# Fitting a nanobody to a tick BEN domain

A helical surface that mixes charged and nonpolar side chains poses a double problem. A binder can gain by covering the nonpolar groups, but in doing so it may strip water from nearby charges, which then need new partners. The site considered here is such a surface, on a BEN domain-containing protein from hard ticks (Ixodidae). The binder is a nanobody (VHH) of 118 residues.

Target sequence: MKSRMAAGPAVVNAGAAEAGGASLKFGTTVCPAIRMVRLNSTTPSVYTQELAEMVFGNETLGRCCLRGSTAGKEALDKSTVDDIIVHVLTKFSNLTESDVRGYLRRKCNNAATALKKNGACG

Starting nanobody: EVQLVESGGGLVQPGGSLTLSCAASGFTVSSSNTAWYRQAPGKKRELVAAITRSGLTNYMDSVKGRFTISRDNAKNSVYLQMNSLRAEDTAVYYCARLYYDDNGERSWGQGTLVTVSS

All structures and binding changes described here are computed predictions, not measurements. Numbering runs sequentially along each chain and follows no antibody scheme. Each design is made from and compared with the current lead, initially the starting nanobody, which has no reliably predicted position on the target.

## 1. N33Q

As a result of N33Q in CDR1, predicted affinity falls. Glutamine keeps the amide of asparagine but carries it one methylene farther out. Neither version docks convincingly, so contacts cannot explain the loss, and the binder keeps Asn33.

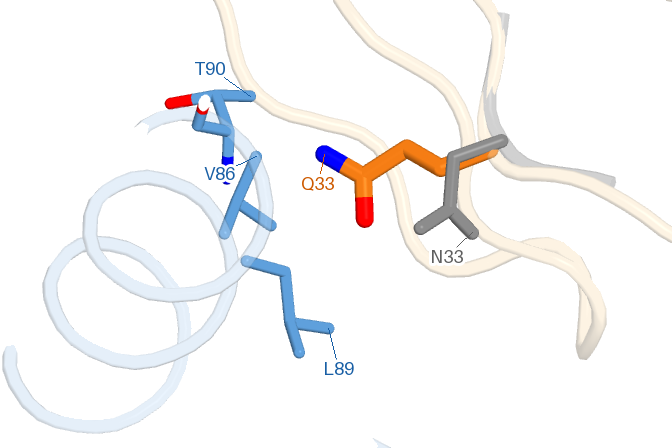
N33Q near target Val86, Leu89 and Thr90, with the old binder laid onto the new pose, the old side chain in gray, the new one in orange and target residues in blue. The close-ups each come from a single predicted structure, whose polar contacts are dashed; the text counts only contacts that most of the models share.

## 2. S54N

The expectation is that S54N in CDR2 leaves binding about the same. A small hydroxyl gives way to a larger amide, and both can form hydrogen bonds. The binder's placement stays uncertain, and the mutation is not kept.

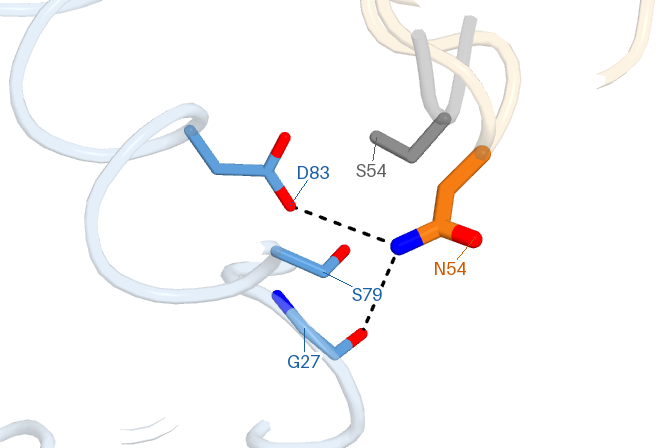
S54N with target Gly27, Ser79 and Asp83.

## 3. T52Y

The model indicates that T52Y in CDR2 weakens the interface. A compact, branched alcohol becomes a bulky phenol, but without a dependable structure for either version, no contact can be blamed. The starting nanobody remains the current lead.

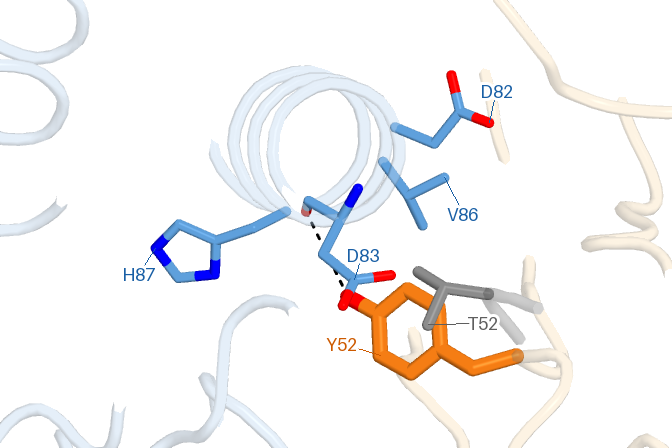
T52Y with target Asp82, Asp83, Val86 and His87.

## 4. S54L and D101W

Together, S54L in CDR2 and D101W in CDR3 seem to hurt predicted binding. Both trade a polar side chain for a larger, hydrophobic one, and the added nonpolar surface brings no defined binding mode. Their effects cannot be separated, and both are dropped.

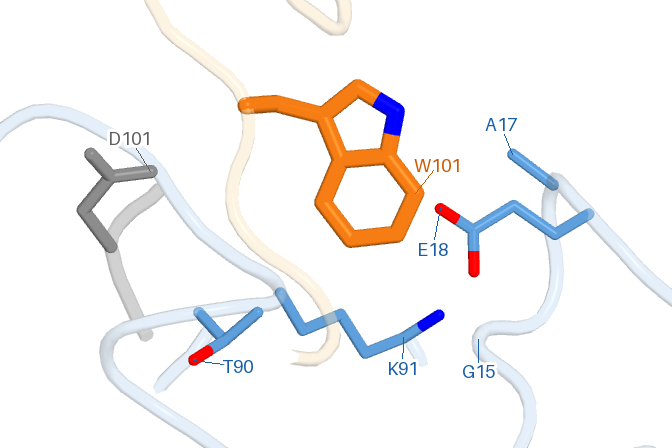
D101W near target Ala17, Glu18, Thr90 and Lys91, with the old binder laid onto the new pose.

## 5. Y100E

Y100E in the binder's CDR3 is predicted to strengthen binding. The nanobody now takes up a definite position, with its Glu100 forming a salt bridge to target Lys78. Glu100 also lies against target Arg101 and makes a backbone hydrogen bond to it. A carboxylate plausibly suits these basic neighbours better than a neutral ring does. This design becomes the current lead.

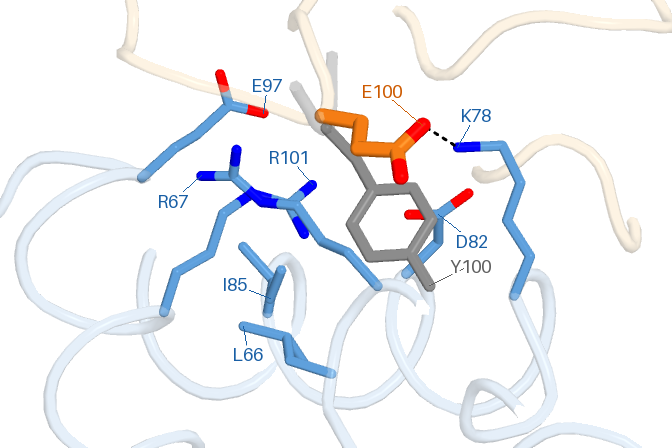
Y100E with target Arg67, Lys78, Asp82, Glu97 and Arg101.

## 6. T52L

T52L is a predicted regression from the current lead. In the docked lead, binder Thr52 hydrogen-bonds to target Asp83 and rests against target Val86, serving a polar and a nonpolar neighbour at once. Leucine is larger and has no hydroxyl, and with it the complex loses definition. Threonine stays.

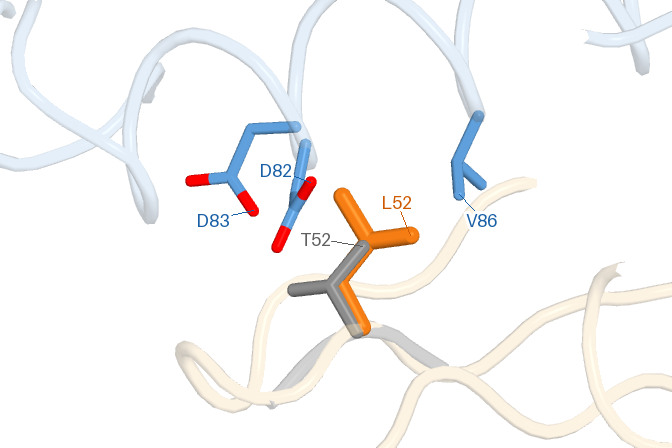
T52L laid onto the earlier design's pose, with target Asp82, Asp83 and Val86.

## 7. T52Y

With T52Y, now made in the presence of binder Glu100, computed affinity is lost. Threonine's contacts with target Asp83 and Val86 give way to an uncertain placement. Tyrosine does have a hydroxyl, but holds it far from the backbone, which suggests that size and reach matter as well as the functional group. The lead is unchanged.

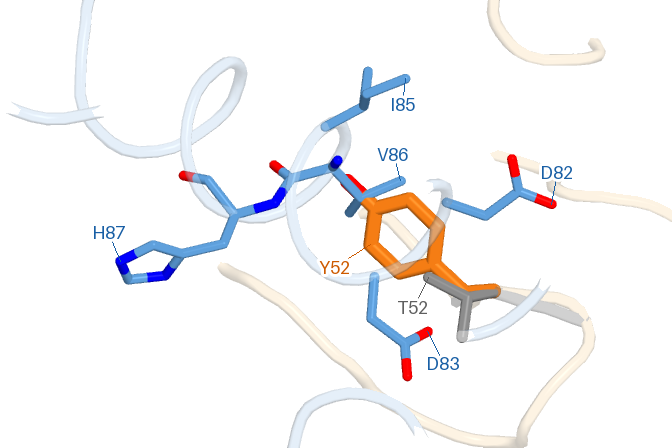
T52Y laid onto the earlier design's pose, with target Asp82, Asp83, Val86 and His87.

## 8. S54I and D102R

S54I in CDR2 combined with D102R in CDR3 is expected to weaken binding. In the lead, binder Ser54 hydrogen-bonds to target Asp83, while binder Asp102 has no lasting partner on the target. The double mutant cannot be placed reliably. Loss of the serine hydroxyl is a plausible cause, although the charge reversal may contribute. Neither mutation is kept.

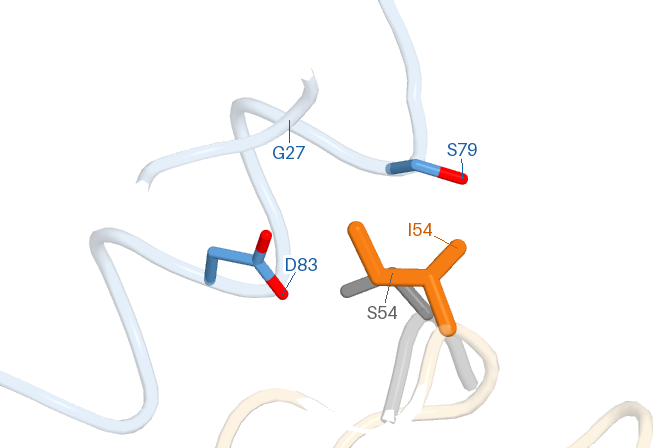
S54I laid onto the earlier design's pose, with target Gly27, Ser79 and Asp83.

## 9. S54F

According to the model, S54F weakens the interface. Phenylalanine cannot replace the serine's hydrogen bond to target Asp83, and no clear docking survives. Since this mutation comes alone, it supports the inference that position 54 prefers a small polar group to hydrophobic bulk beside the carboxylate. Serine is retained.

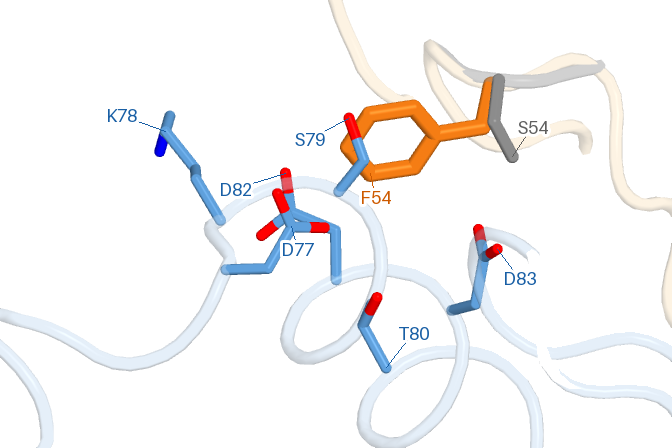
S54F laid onto the earlier design's pose, with target Ser79, Thr80, Asp82 and Asp83.

## 10. L56Y

L56Y in CDR2 appears to help predicted binding. Binder Leu56 touches only target Asp83, whereas tyrosine spreads across target Phe26, Asp83, Val86 and His87 and hydrogen-bonds to the histidine. Nearby, binder Thr52 gains contact with target Asp82, and binder Asn58 loses contact with target Val86. The ring's broader coverage may account for the gain in this setting, and Tyr56 enters the lead.

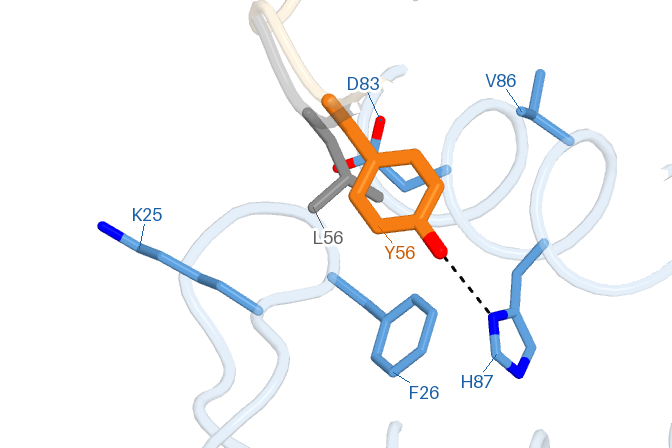
L56Y with target Lys25, Phe26, Asp83, Val86 and His87.

## 11. R53I

R53I in the binder's CDR2 weakens modelled binding. Arg53 forms a salt bridge with target Asp82, while the shorter, uncharged isoleucine finds no consistent partner. Binder Thr52 gains packing against target Asp83, apparently too little to make up for the lost charge pair. Arginine stays.

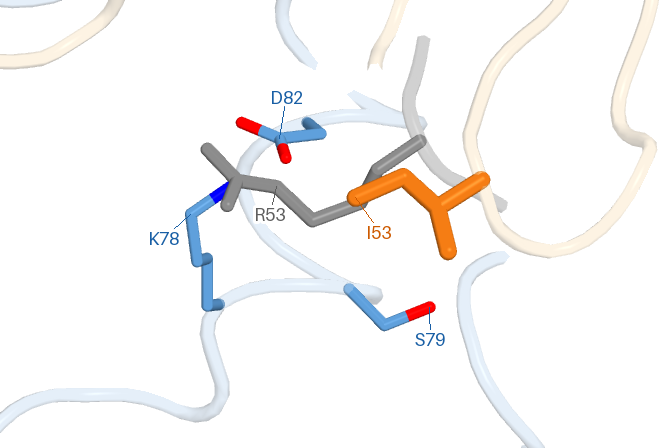
R53I with target Lys78, Ser79 and Asp82.

## 12. N58L

N58L in CDR2 is a large predicted step back from the current lead. Binder Asn58 hydrogen-bonds to target His87 and Thr90 and sits against the threonine. Leucine has a similar size but no polar side-chain atoms, and the mutant finds no settled position. The amide's hydrogen bonding is therefore probably what counts, and asparagine is kept.

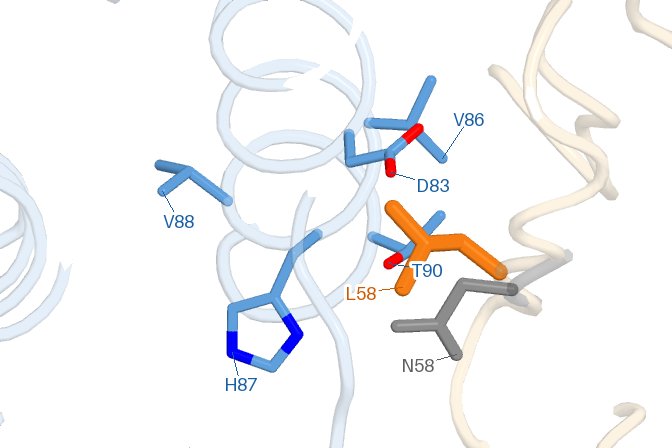
N58L laid onto the earlier design's pose, with target Val86, His87 and Thr90.

## 13. T52V

As a result of T52V, predicted affinity drops sharply. In the lead, binder Thr52 touches target Asp82 and Val86 and hydrogen-bonds to target Asp83; with valine, the docking becomes unreliable. Valine nearly copies the shape of threonine, with a methyl in place of the hydroxyl, so bulk is an unlikely explanation. The comparison points to the hydroxyl itself, and the mutation is discarded.

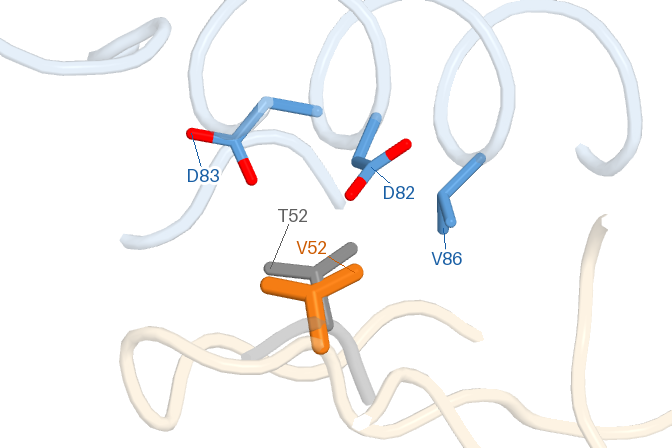
T52V with target Asp82, Asp83 and Val86.

## 14. L98V and Y99F

The CDR3 pair L98V and Y99F is expected to leave binding essentially unchanged. Binder Leu98 touches target Glu97, whereas valine makes no regular contact. At binder position 99, tyrosine's backbone hydrogen bond to Glu97 gives way to one with target Lys78, and phenylalanine settles against target Asp82, Ile85, Val86, Leu89 and Glu97. Meanwhile, binder Arg53 loses its salt bridge to Asp82. Gains and losses may cancel, and neither mutation is carried forward.

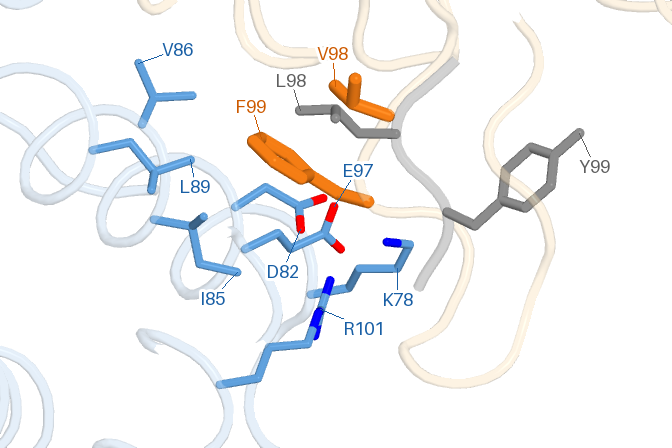
Y99F and L98V with target Lys78, Asp82, Ile85, Val86, Leu89 and Glu97.

## 15. Y59H and Y99R

The model finds that Y59H in CDR2 with Y99R in CDR3 strengthens the interface. Binder residue 59 only grazes target Thr90, before and after. Binder Arg99 keeps the backbone hydrogen bond to target Glu97 and lies along that residue, adding a backbone hydrogen bond to target Arg101 and a hydrogen bond to target Ser98. Arginine's long, polar side chain plausibly suits these neighbours, but the binder also shifts on the target, and neither mutation is tested alone. Both enter the lead.

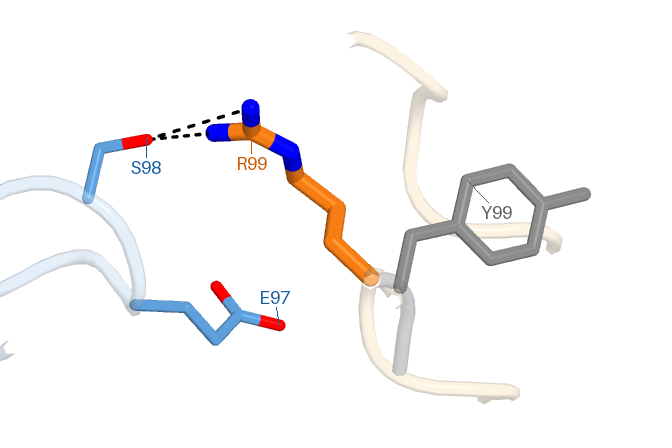
Y99R with target Glu97 and Ser98.

## 16. Y56L

Y56L seems to favor binding in the prediction. The restored leucine touches only target Asp83, giving up tyrosine's contacts with target Phe26, Val86 and His87. Binder Asn33 gains packing against Val86, and binder Asn58 against His87. Against this, binder Ala50 parts from Val86, binder Thr52 parts from target Asp82, and Asn58 loses its hydrogen bond to target Thr90.

These contacts do not readily explain the gain. The opposite mutation is favored in design 10, so the preference at position 56 probably depends on context, here altered by the mutations and shift of design 15. Leu56 is carried forward.

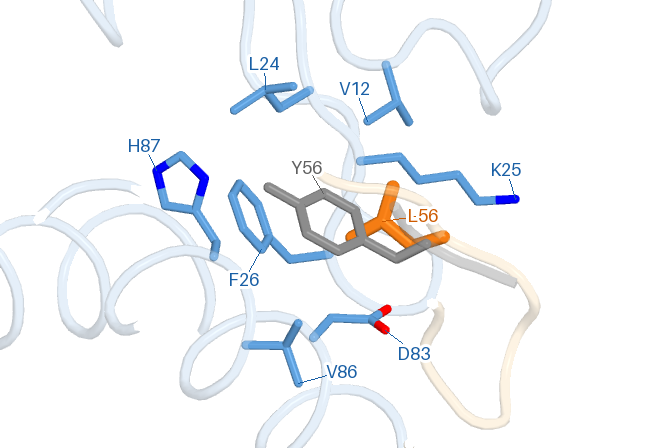
Y56L with target Lys25, Phe26, Asp83, Val86 and His87.

## 17. T52K

T52K in the binder greatly weakens predicted binding. Threonine's hydrogen bond to target Asp83 and contact with target Val86 give way to a poorly defined complex. Lysine might look complementary to this acidic patch, but its charge sits on a long, flexible chain that presumably cannot stand in for a closely held hydroxyl. The lead keeps threonine.

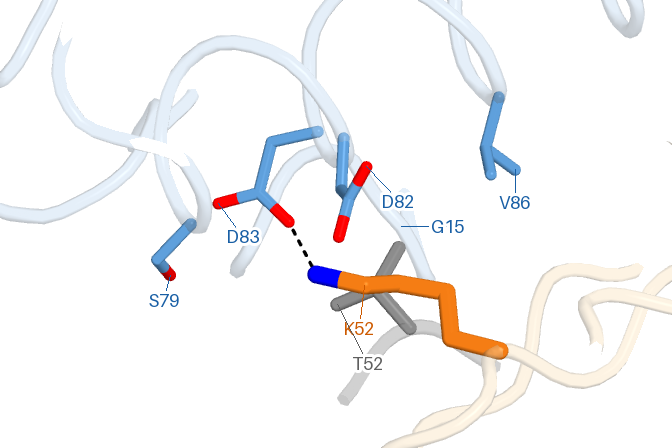
T52K with target Ser79, Asp82, Asp83 and Val86.

## 18. T52V and T57M

The CDR2 pair T52V and T57M is computed to be a large regression from the current lead. The binder docks in a shifted position, where its Val52 touches target Asp82 and Val86 but lacks the hydrogen bond to target Asp83. Binder Ala50 and Asn58 also come against Val86, while binder residue 57 has no persistent contact in either form. Methionine's share is unknown, but the result agrees with design 13 and suggests that extra packing does not replace the hydroxyl. Both mutations are dropped.

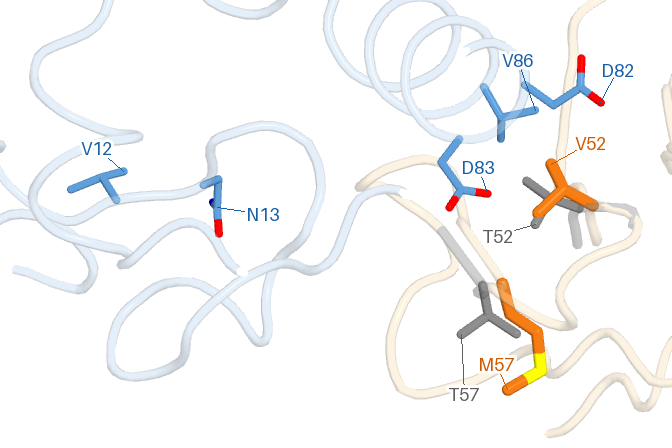
T52V and T57M with target Val12, Asn13, Asp82, Asp83 and Val86.

## 19. L56V and R99L

With L56V in CDR2 and R99L in CDR3, predicted affinity is gained. Binder Val56 keeps the contact with target Asp83 and adds target Lys25. Binder Leu99 preserves arginine's packing and backbone hydrogen bond with target Glu97, and also reaches target Asp82, Ile85 and Val86.

The binder shifts, bringing its Leu98 onto Val86 and its Asn33 away. Binder Glu100 loses its backbone hydrogen bond to target Arg101, and binder Asp102 loses a salt bridge with target Arg105. Better coverage of the nonpolar patch may outweigh these losses, although the credit cannot be divided between the mutations. Both are kept.

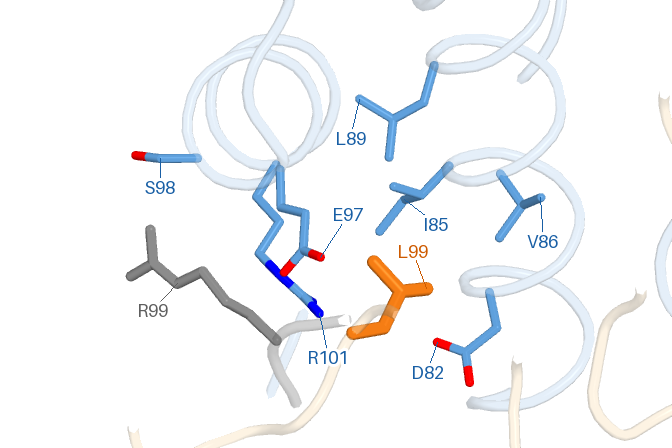
R99L with target Asp82, Ile85, Val86, Leu89 and Glu97.

## The resulting complex

Design 19 is the best overall. It carries L56V, Y59H, Y99L and Y100E relative to the start, and is predicted to bind far better, through a well-defined interface.

Final nanobody: EVQLVESGGGLVQPGGSLTLSCAASGFTVSSSNTAWYRQAPGKKRELVAAITRSGVTNHMDSVKGRFTISRDNAKNSVYLQMNSLRAEDTAVYYCARLLEDDNGERSWGQGTLVTVSS

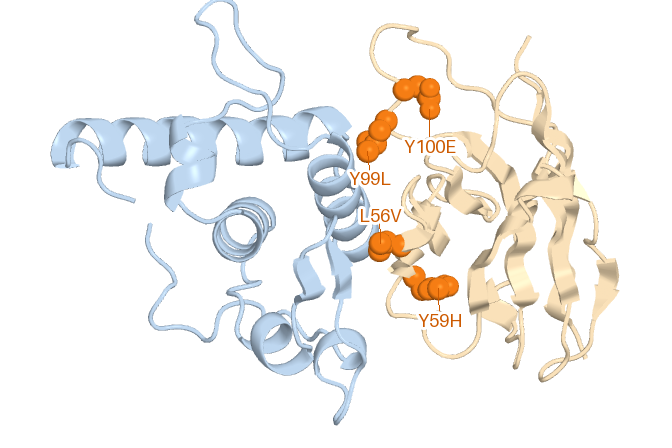
The whole final complex, with the target in pale blue, the binder in pale orange and the side chains that differ from the start as orange spheres.

## What this target asks of a binder

The predictions favor closely fitted polar partners for target Asp82 and Asp83. In the final complex, Asp83 takes hydrogen bonds from binder Thr52 and Ser54, while Asp82 hydrogen-bonds to binder Asn33 and pairs with binder Arg53, despite the like charge of target Lys78 nearby. Farther along the helix, binder Asn58 hydrogen-bonds to target His87 and rests against target Thr90.

Beside these polar groups, the predictions favor aliphatic cover. Binder Leu99 lies over target Ile85 and Val86, with a backbone hydrogen bond to target Glu97. Binder Leu98 also meets Val86, and the binder's framework Leu47 covers target Leu89 and Thr90. Binder positions 56 and 99 accept varied side chains and are best retested whenever the docking shifts. Glutamate is favored over tyrosine at binder position 100, where it first brings a defined complex, although it is not among the main final contacts.

The predictions argue against hydrophobic replacements at binder positions 52, 53, 54 and 58. Above all, they favor keeping the amide of Asn58 and the short hydroxyl-bearing side chain of Thr52, for which similar shape, greater bulk and positive charge are all poor substitutes.